The starting design is a 94-residue minibinder set against a bacterial DUF427 domain-containing protein.

Target sequence: MKAIIDGVVIAQANESDLVRIEGNWYFPPASVKAEYLTKSPTAYTCSWKGACQYYTLEVNGQSYQDRAFSYDDLIPGAVERVGTDFSRYVSFWKDVSVEE

Starting binder: QVEVVLGGGLRVRVPRAFAEAIHALMDRLIFVDSPEEWERAFERFWAEVLRRGVDPALVREVFRRTLAQLKKLSAPGNEREILEALVRFLERRQ

Predicted starting complex, target first:
């Protein structure tokens, strides 16, 4: 599985290492190329996952605001609901495609 | 009545039966990834709230307020889309 934006692979892992939650693919932190990600001050709190950390992607000289997100400090019930600890896993949306 | 925290940190006080139905809906939605599967989860939710005697108008109001809150916030991924689909589903049920 690869996360791709503007023709650049920014994360890659085997599907078995990903977590799928609410139709979003979550990549293990080690599988994400951190050099493309800059923490964003955009605020959001999910009612059951907790505080969302957004990231802006810097790719090919372009800035793609808030195209990545993670939940770094899960509310304890979140792990039980999903069946695995997905804290700090990174998901992507909008212009980012996730492909085999 | 009990307090439920919904998307974007919206806090509402609702009958316990409604809160239980909300939590069951949230659990069903974790592992589904298509509009058809969302709709099936919404149908189960709707049947449960009616069976438990929850006021349909209250259900619509709570989720309209939650959607308005998520539109003010940049809720990521599918969270907003799922809630928009739920609100449309509820609006079709008069």
């Amino acid at each position: 599985m690869k996360a791709i934006i503007d023709g650049v692979v920014i994360a890659q892992a085997n599907e078995s290492d990903l977590v799928r939650i609410e139709g979003n693919w979550y990549f293990p932190p080690a599988s994400v190329k951190a050099e493309y990600l800059t923490k964003s001050p955009t605020a959001y709190t999910c009612s059951w996952k907790g505080a969302c950390q957004y990231y802006t992607l810097e790719v090919n000289g372009q800035s793609y605001q808030d195209r990545a997100f993670s939940y770094d400090d899960l509310i304890p019930g979140a792990v039980e609901r999903v069946g695995t600890d997905f804290s700090r896993y990174v998901s992507f949306w909008k212009d980012v495609s996730v492909e085999e | 009545q009990v307090e439920v925290v919904l998307g974007g940190g919206l806090r509402v006080r609702v009958p316990r039966a409604f809160a239980e139905a909300i939590h069951a809906l949230m659990d069903r939605l974790i592992f589904v990834d298509s509009p058809e599967e969302w709709e099936r989860a919404f149908e189960r939710f709707w049947a449960e709230v009616l069976r438990r005697g929850v006021d349909p108008a209250l259900v619509r109001e709570v989720f309209r307020r939650t959607l308005a809150q998520l539109k003010k916030l940049s809720a990521p991924g599918n969270e907003r889309e799922i809630l928009e689909a739920l609100v449309r589903f509820l609006e079709r049920r008069q």

All structures and outcomes here are computed predictions, untested by experiment.

The binder's first helix lays M26, I30 and F31 across target W48, R81 and V82, while binder D27 and D33 form salt bridges with target R81 and R20, respectively. In a binder loop, P76 nestles among target Y44, Y54, F69 and W93. Nearby, binder N78 hydrogen-bonds to target E22 and N24, and binder E79 pairs with target K49. Binder G8 makes a backbone hydrogen bond with target T45.

Each mutant is made from, and compared with, the best design so far. All mutations are in the binder.

## Mutant 1

Q: Is G7D with I30A enhancing, neutral or detrimental for affinity?

A: Strongly enhancing, by prediction. G7 only grazed the target, whereas D7 hydrogen-bonds to the side chain and backbone of target S47. A30 keeps the isoleucine's backbone bond to target E22 and its packing against W48 and R81. New bonds and reduced bulk may both help, but their shares cannot be separated. Both mutations carry forward.

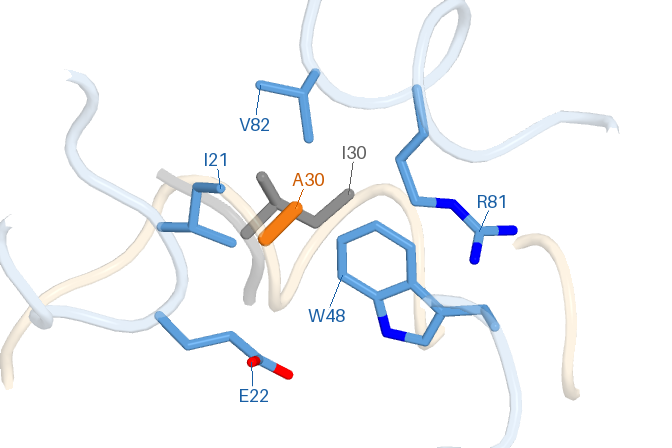
I30A, with the old side chain gray, the new one orange, and target residues including E22, W48 and R81 blue. Dashes in these pictures mark polar contacts in a single prediction; the discussion ignores those that don't recur across predictions.

## Mutant 2

Q: How does binding shift, if at all, with D27Q and G77Y?

A: Predicted binding shifts sharply downward, and the binder cannot be placed reliably. Glutamine lacks the charge that paired D27 with target R81, and tyrosine adds a ring where G77 skirted target N24, F69 and W93. Either could contribute.

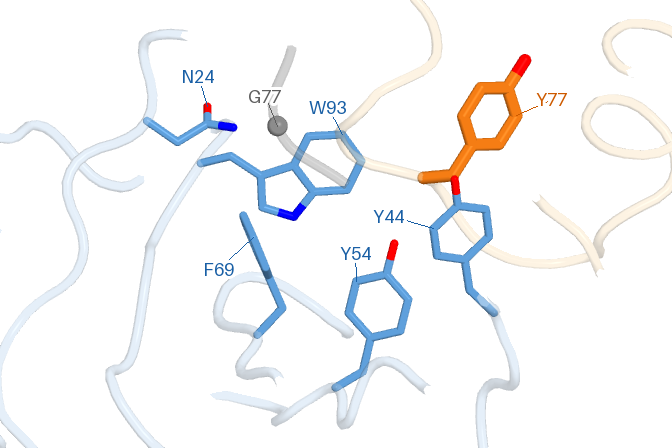
G77Y, laid onto the earlier design's pose, near target N24, F69 and W93.

## Mutant 3

Q: Do A30I and D33E weaken or strengthen binding?

A: They weaken it greatly in the model. The contacts do not explain this: I30 meets the same target residues as alanine, and E33 keeps the salt bridge to target R20. Both side chains grow, so crowding is possible.

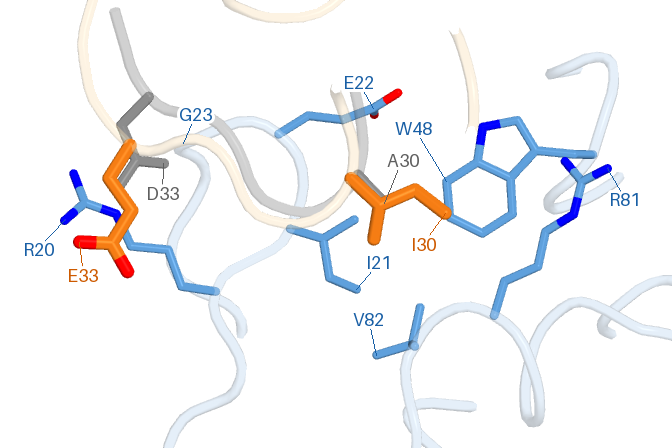
A30I and D33E with target R20, E22, W48 and R81.

## Mutant 4

Q: Is complex formation favored or disfavored by F31D with D33N?

A: Neither; predicted formation is about the same. Position 31 loses its packing against target V82. N33 still rests on target R20, trading the salt bridge for contact with target G23, including a hydrogen bond to its backbone. Neither lost interaction seems essential, and the mutant is set aside.

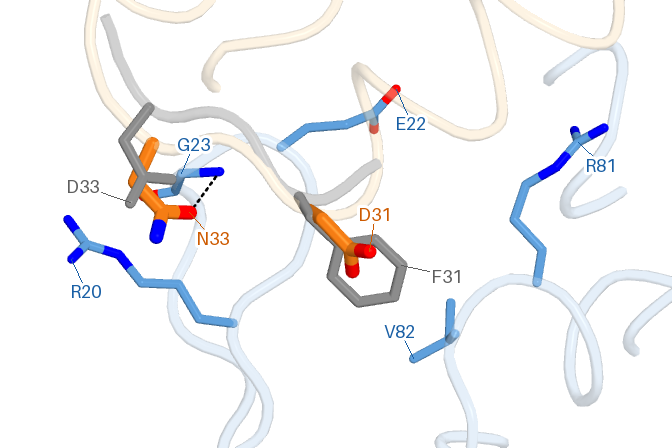
F31D and D33N with target R20, G23 and V82.

## Mutant 5

Q: Is P76F worth making?

A: Probably not; binding is predicted to fall steeply. Phenylalanine still meets target Y44, Y54 and F69 but loses W93. Binder L73 gains contact with target Y44, while binder A75 loses it, and hydrogen bonds from binder S74 and E79 to target Y54 and Y71 disappear. Compact, rigid proline probably both fits this aromatic pocket and shapes the loop around it.

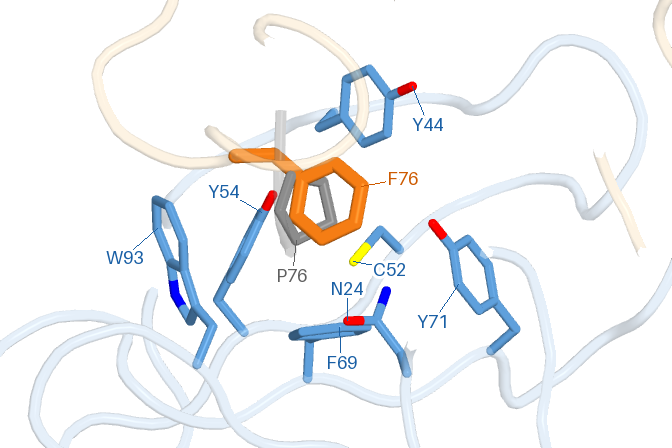
P76F among target Y44, Y54, F69 and W93.

## Mutant 6

Q: How does M26H with A30P rate: helps, hurts or neutral?

A: It hurts predicted binding. M26 lay against target W48, whereas the more polar histidine only brushes target S47 and R81. P30 retains alanine's contacts, though proline can strain a helix. Lost packing and strain are both plausible causes.

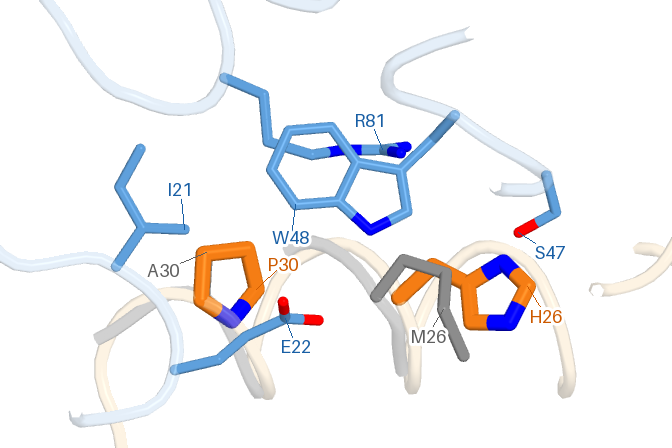
M26H and A30P with target E22, S47, W48 and R81.

## Mutant 7

Q: Is H23Q with S74W enhancing, neutral or detrimental?

A: Highly detrimental to modelled affinity. Position 23 loses its backbone hydrogen bond to target R81. W74 keeps the serine's backbone bond to target Y54 but now leans on target W93 and K94, and binder N78 loses its backbone bond to target N24. The large ring may displace the loop, though its effect is not isolated.

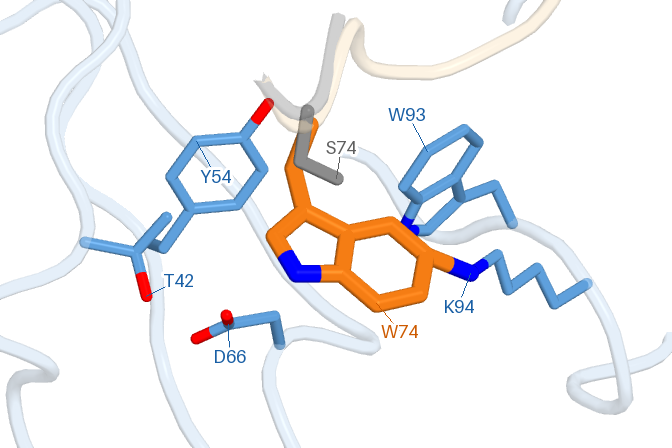
S74W with target Y54, W93 and K94.

## Mutant 8

Q: Which way, if any, does binding shift with G77L and E79F?

A: Far downward, by prediction, with no dependable bound arrangement. Phenylalanine cannot reproduce E79's salt bridge to target K49 or its hydrogen bonds to target Y44 and Y71. Leucine may also restrict a loop where glycine allowed a tight turn.

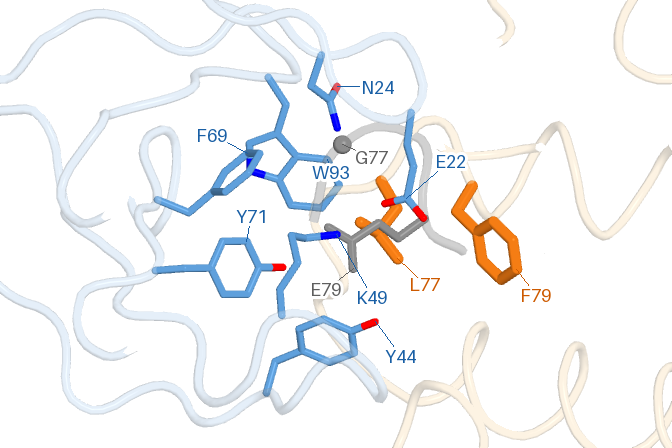
G77L and E79F with target N24, Y44, K49 and Y71.

## Mutant 9

Q: Does V32A weaken or strengthen binding?

A: It greatly strengthens predicted binding. Valine hardly reached target E22 and G23, while A32 forms a backbone-to-backbone hydrogen bond with G23. Removing the branched side chain probably lets the loop settle into bonding position. Elsewhere, binder P76 gains target C52, and binder E79 loses its bond to target Y44. V32A carries forward.

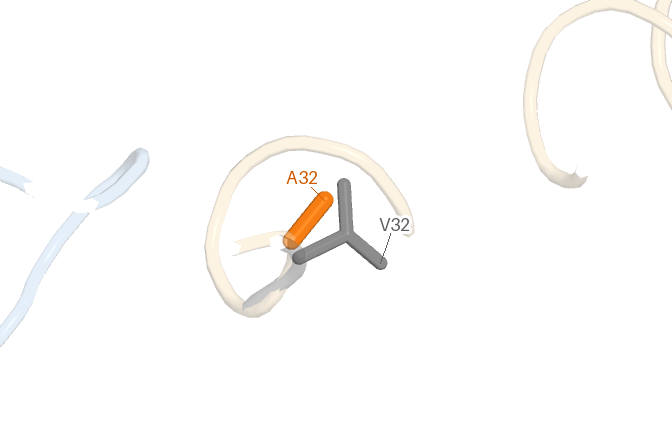
V32A, with no target residue near enough to be drawn.

## Mutant 10

Q: Is complex formation favored or disfavored by F31I with G77Y?

A: Disfavored in the model. I31 lets go of target V82, and Y77 only grazes target W93. Binder P76 loses target C52, and binder N78 loses its backbone bond to target N24. Since mutant 4 tolerates losing the V82 contact, tyrosine disturbing the loop is the likelier cause.

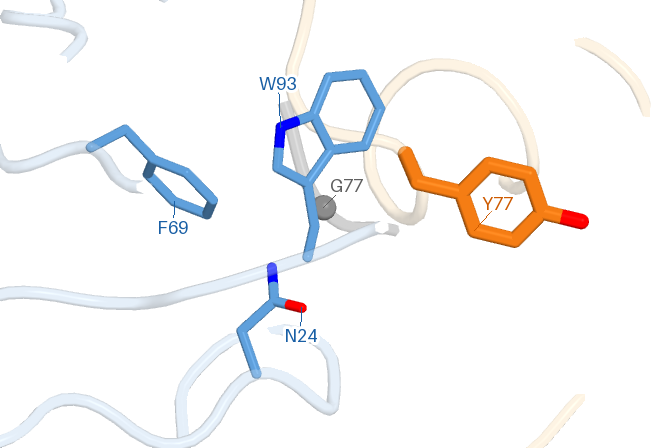
G77Y with target N24, F69 and W93.

## Mutant 11

Q: Would D7L be worthwhile?

A: Probably not; a large drop in binding is expected. Leucine is close to aspartate in size, but its side chain cannot hydrogen-bond to target S47. Those bonds go, as does the neighboring backbone bond between binder G8 and target T45. This single mutation suggests that D7 fastens the binder's strand to this target loop.

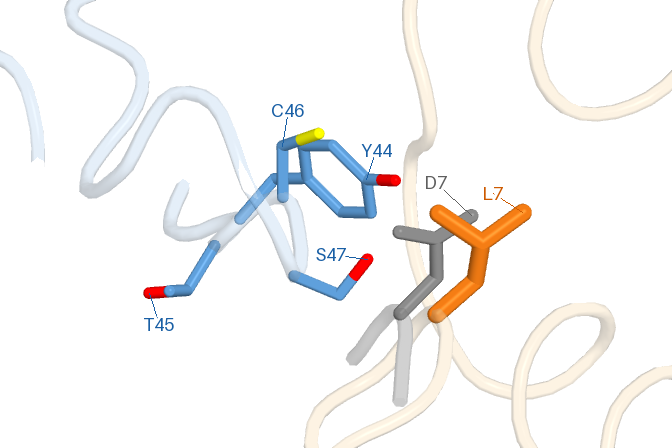
D7L beside target Y44, T45 and S47.

## Mutant 12

Q: Does L6R with A30M help, hurt or make no difference?

A: It hurts badly in the prediction, which finds no trustworthy placement. L6 had only slight contact with target S47, so arginine might act by unsettling the binder's own strand. Methionine may overfill the space alanine occupied against target W48 and R81.

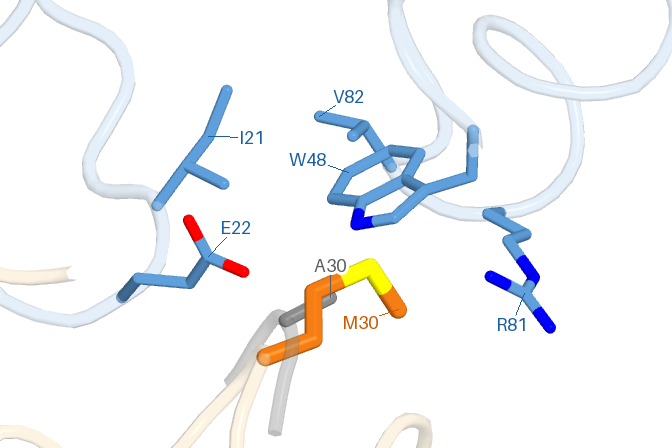
A30M with target E22, W48 and R81.

## Mutant 13

Q: Is H23N with A30L enhancing, neutral or detrimental?

A: Very detrimental to computed affinity. N23 keeps a side-chain hydrogen bond to target R81 but loses the backbone one. L30 adds contact with target I21 and V82, yet binder F31, A32 and D33 lose contacts with target V82, G23 and R20, respectively. Leucine may be wedging its neighbors away.

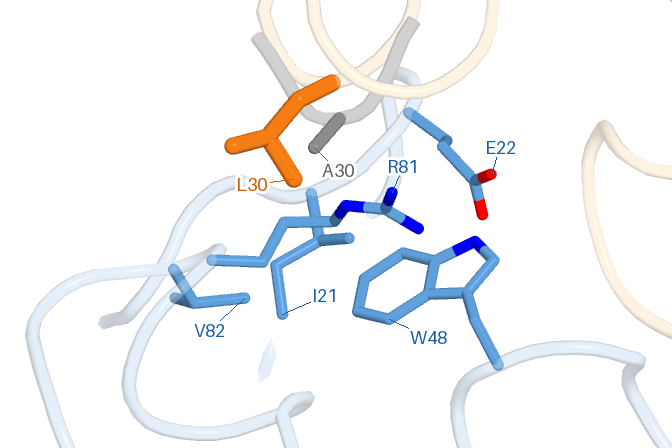
A30L with target I21, W48, R81 and V82.

## Mutant 14

Q: How does binding shift, if at all, with V5L and L70V?

A: Predicted binding shifts upward. The longer L5 rests against target S47, which valine scarcely reached. V70 stays on target Y44, now joined by binder L73, while binder P76 loses target W93. Closer packing along this target loop may explain the gain, though neither mutation is tested alone. Both carry forward.

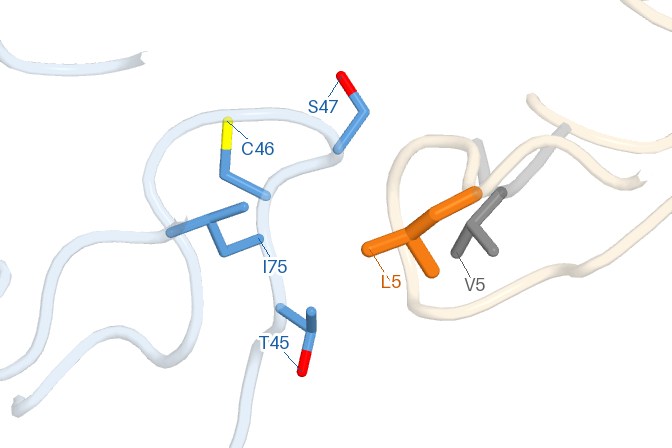
V5L beside target T45, C46 and S47.

## Mutant 15

Q: Do L29P and S74E weaken or strengthen binding?

A: They are predicted to weaken it severely. L29 had little target contact and proline has none that persists, but binder H23 loses its backbone bond and D27 its salt bridge to target R81, suggesting a distorted helix. E74 keeps the backbone bond to target Y54 but no longer lies against it, which may add to the cost.

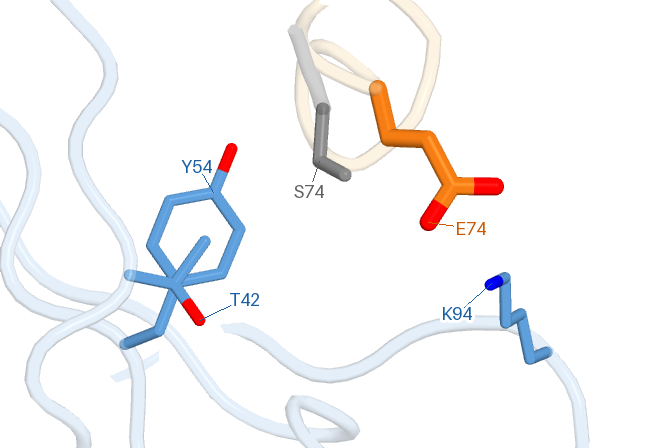
S74E with target T42, Y54 and K94.

## Mutant 16

Q: Is complex formation favored or disfavored by L73Q with I82F?

A: Disfavored, by prediction. Q73 stays against target Y44 and adds a hydrogen bond to the backbone of target T45. F82 touches target E22 as isoleucine did. Binder N78 loses its packing against target N24, but the contacts offer no clear explanation.

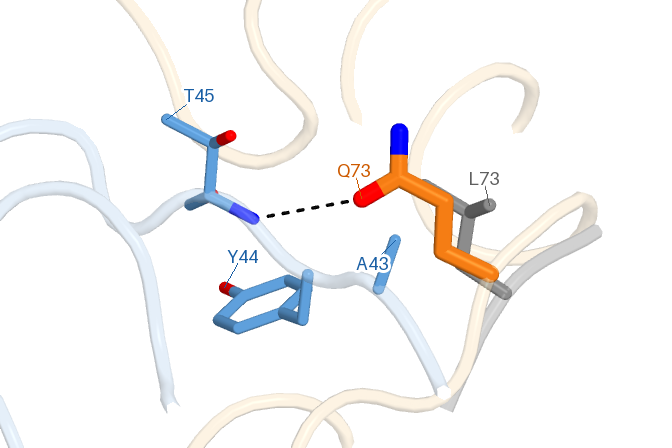
L73Q beside target A43, Y44 and T45.

## Mutant 17

Q: Is D27N with F31Q worth making?

A: Not for binding; little change is expected. N27 replaces the salt bridge to target R81 with a hydrogen bond, and Q31 leaves target V82 to bond with the backbone of R81. Neutral polar groups appear adequate here. The best design so far stands.

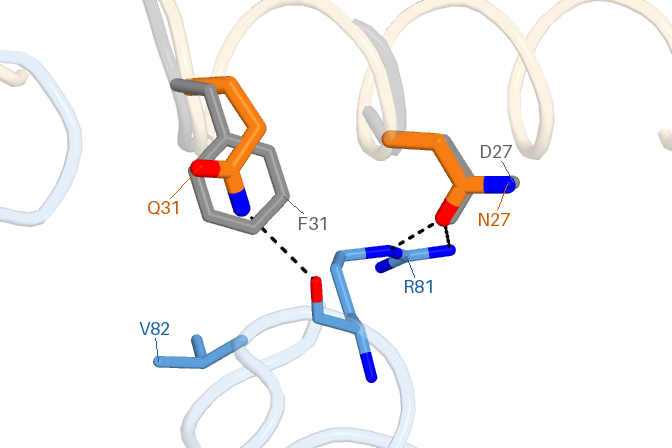
D27N and F31Q with target R81 and V82.

## Mutant 18

Q: How does F31V rate: helps, hurts or neutral?

A: Neutral for predicted binding. The shorter valine loses target V82 and finds no lasting replacement, so the phenylalanine's packing apparently contributes little. F31 stays.

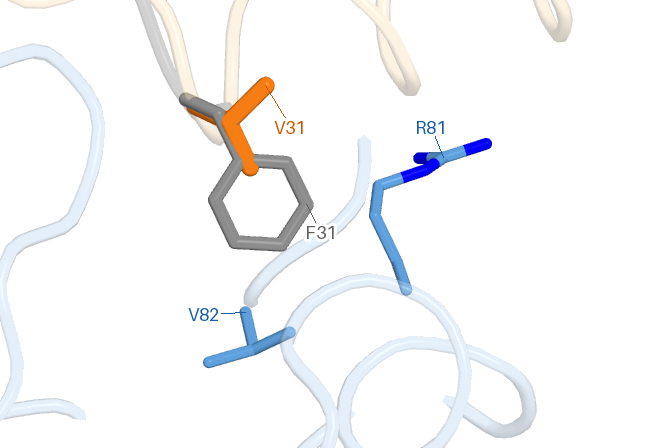
F31V with target R81 and V82.

## Mutant 19

Q: Is N78S enhancing, neutral or detrimental?

A: Detrimental to predicted affinity. Serine preserves the hydrogen bonds to target E22 and N24 but loses the packing against N24. Asparagine's size therefore seems to matter alongside its polarity.

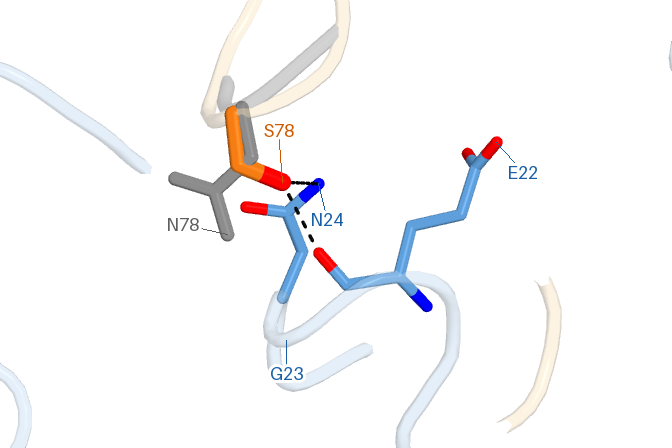
N78S with target E22, G23 and N24.

## The best design and what the target wants

The best design overall is mutant 14, which carries V5L, G7D, I30A, V32A and L70V and is predicted to bind far better than the start.

Its sequence: QVEVLLDGGLRVRVPRAFAEAIHALMDRLAFADSPEEWERAFERFWAEVLRRGVDPALVREVFRRTLAQVKKLSAPGNEREILEALVRFLERRQ

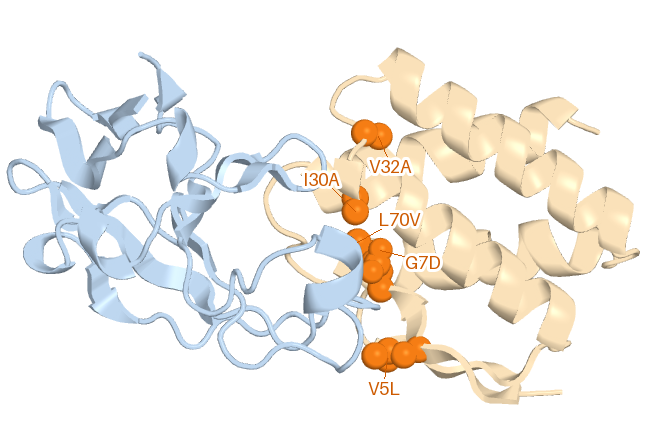
The final complex, with the target pale blue, the binder pale orange and side chains that differ from the start as orange spheres.

The predictions most clearly favor four binder residues, each tested by a single mutation: aspartate at 7 to hydrogen-bond with target S47, small alanine at 32 near target G23, proline at 76 in the aromatic pocket, and asparagine at 78 against target N24.

Paired mutations give less certain support to alanine at 30 and methionine at 26 against target W48, histidine at 23 by target R81, serine at 74, glycine at 77, and glutamate at 79 facing target K49 and Y71. Leucine at 5 and valine at 70 are favored together, against target S47 and Y44. Binder position 31 tolerates varied side chains, and 27 and 33 accept asparagine in the pairs tried.

The predictions argue against bulk at binder positions 30, 74, 76 and 77, proline in the first helix, and hydrophobic replacements for D7 or E79. They favor small side chains where the backbones approach, with well-placed polar groups bonding to the target's loops.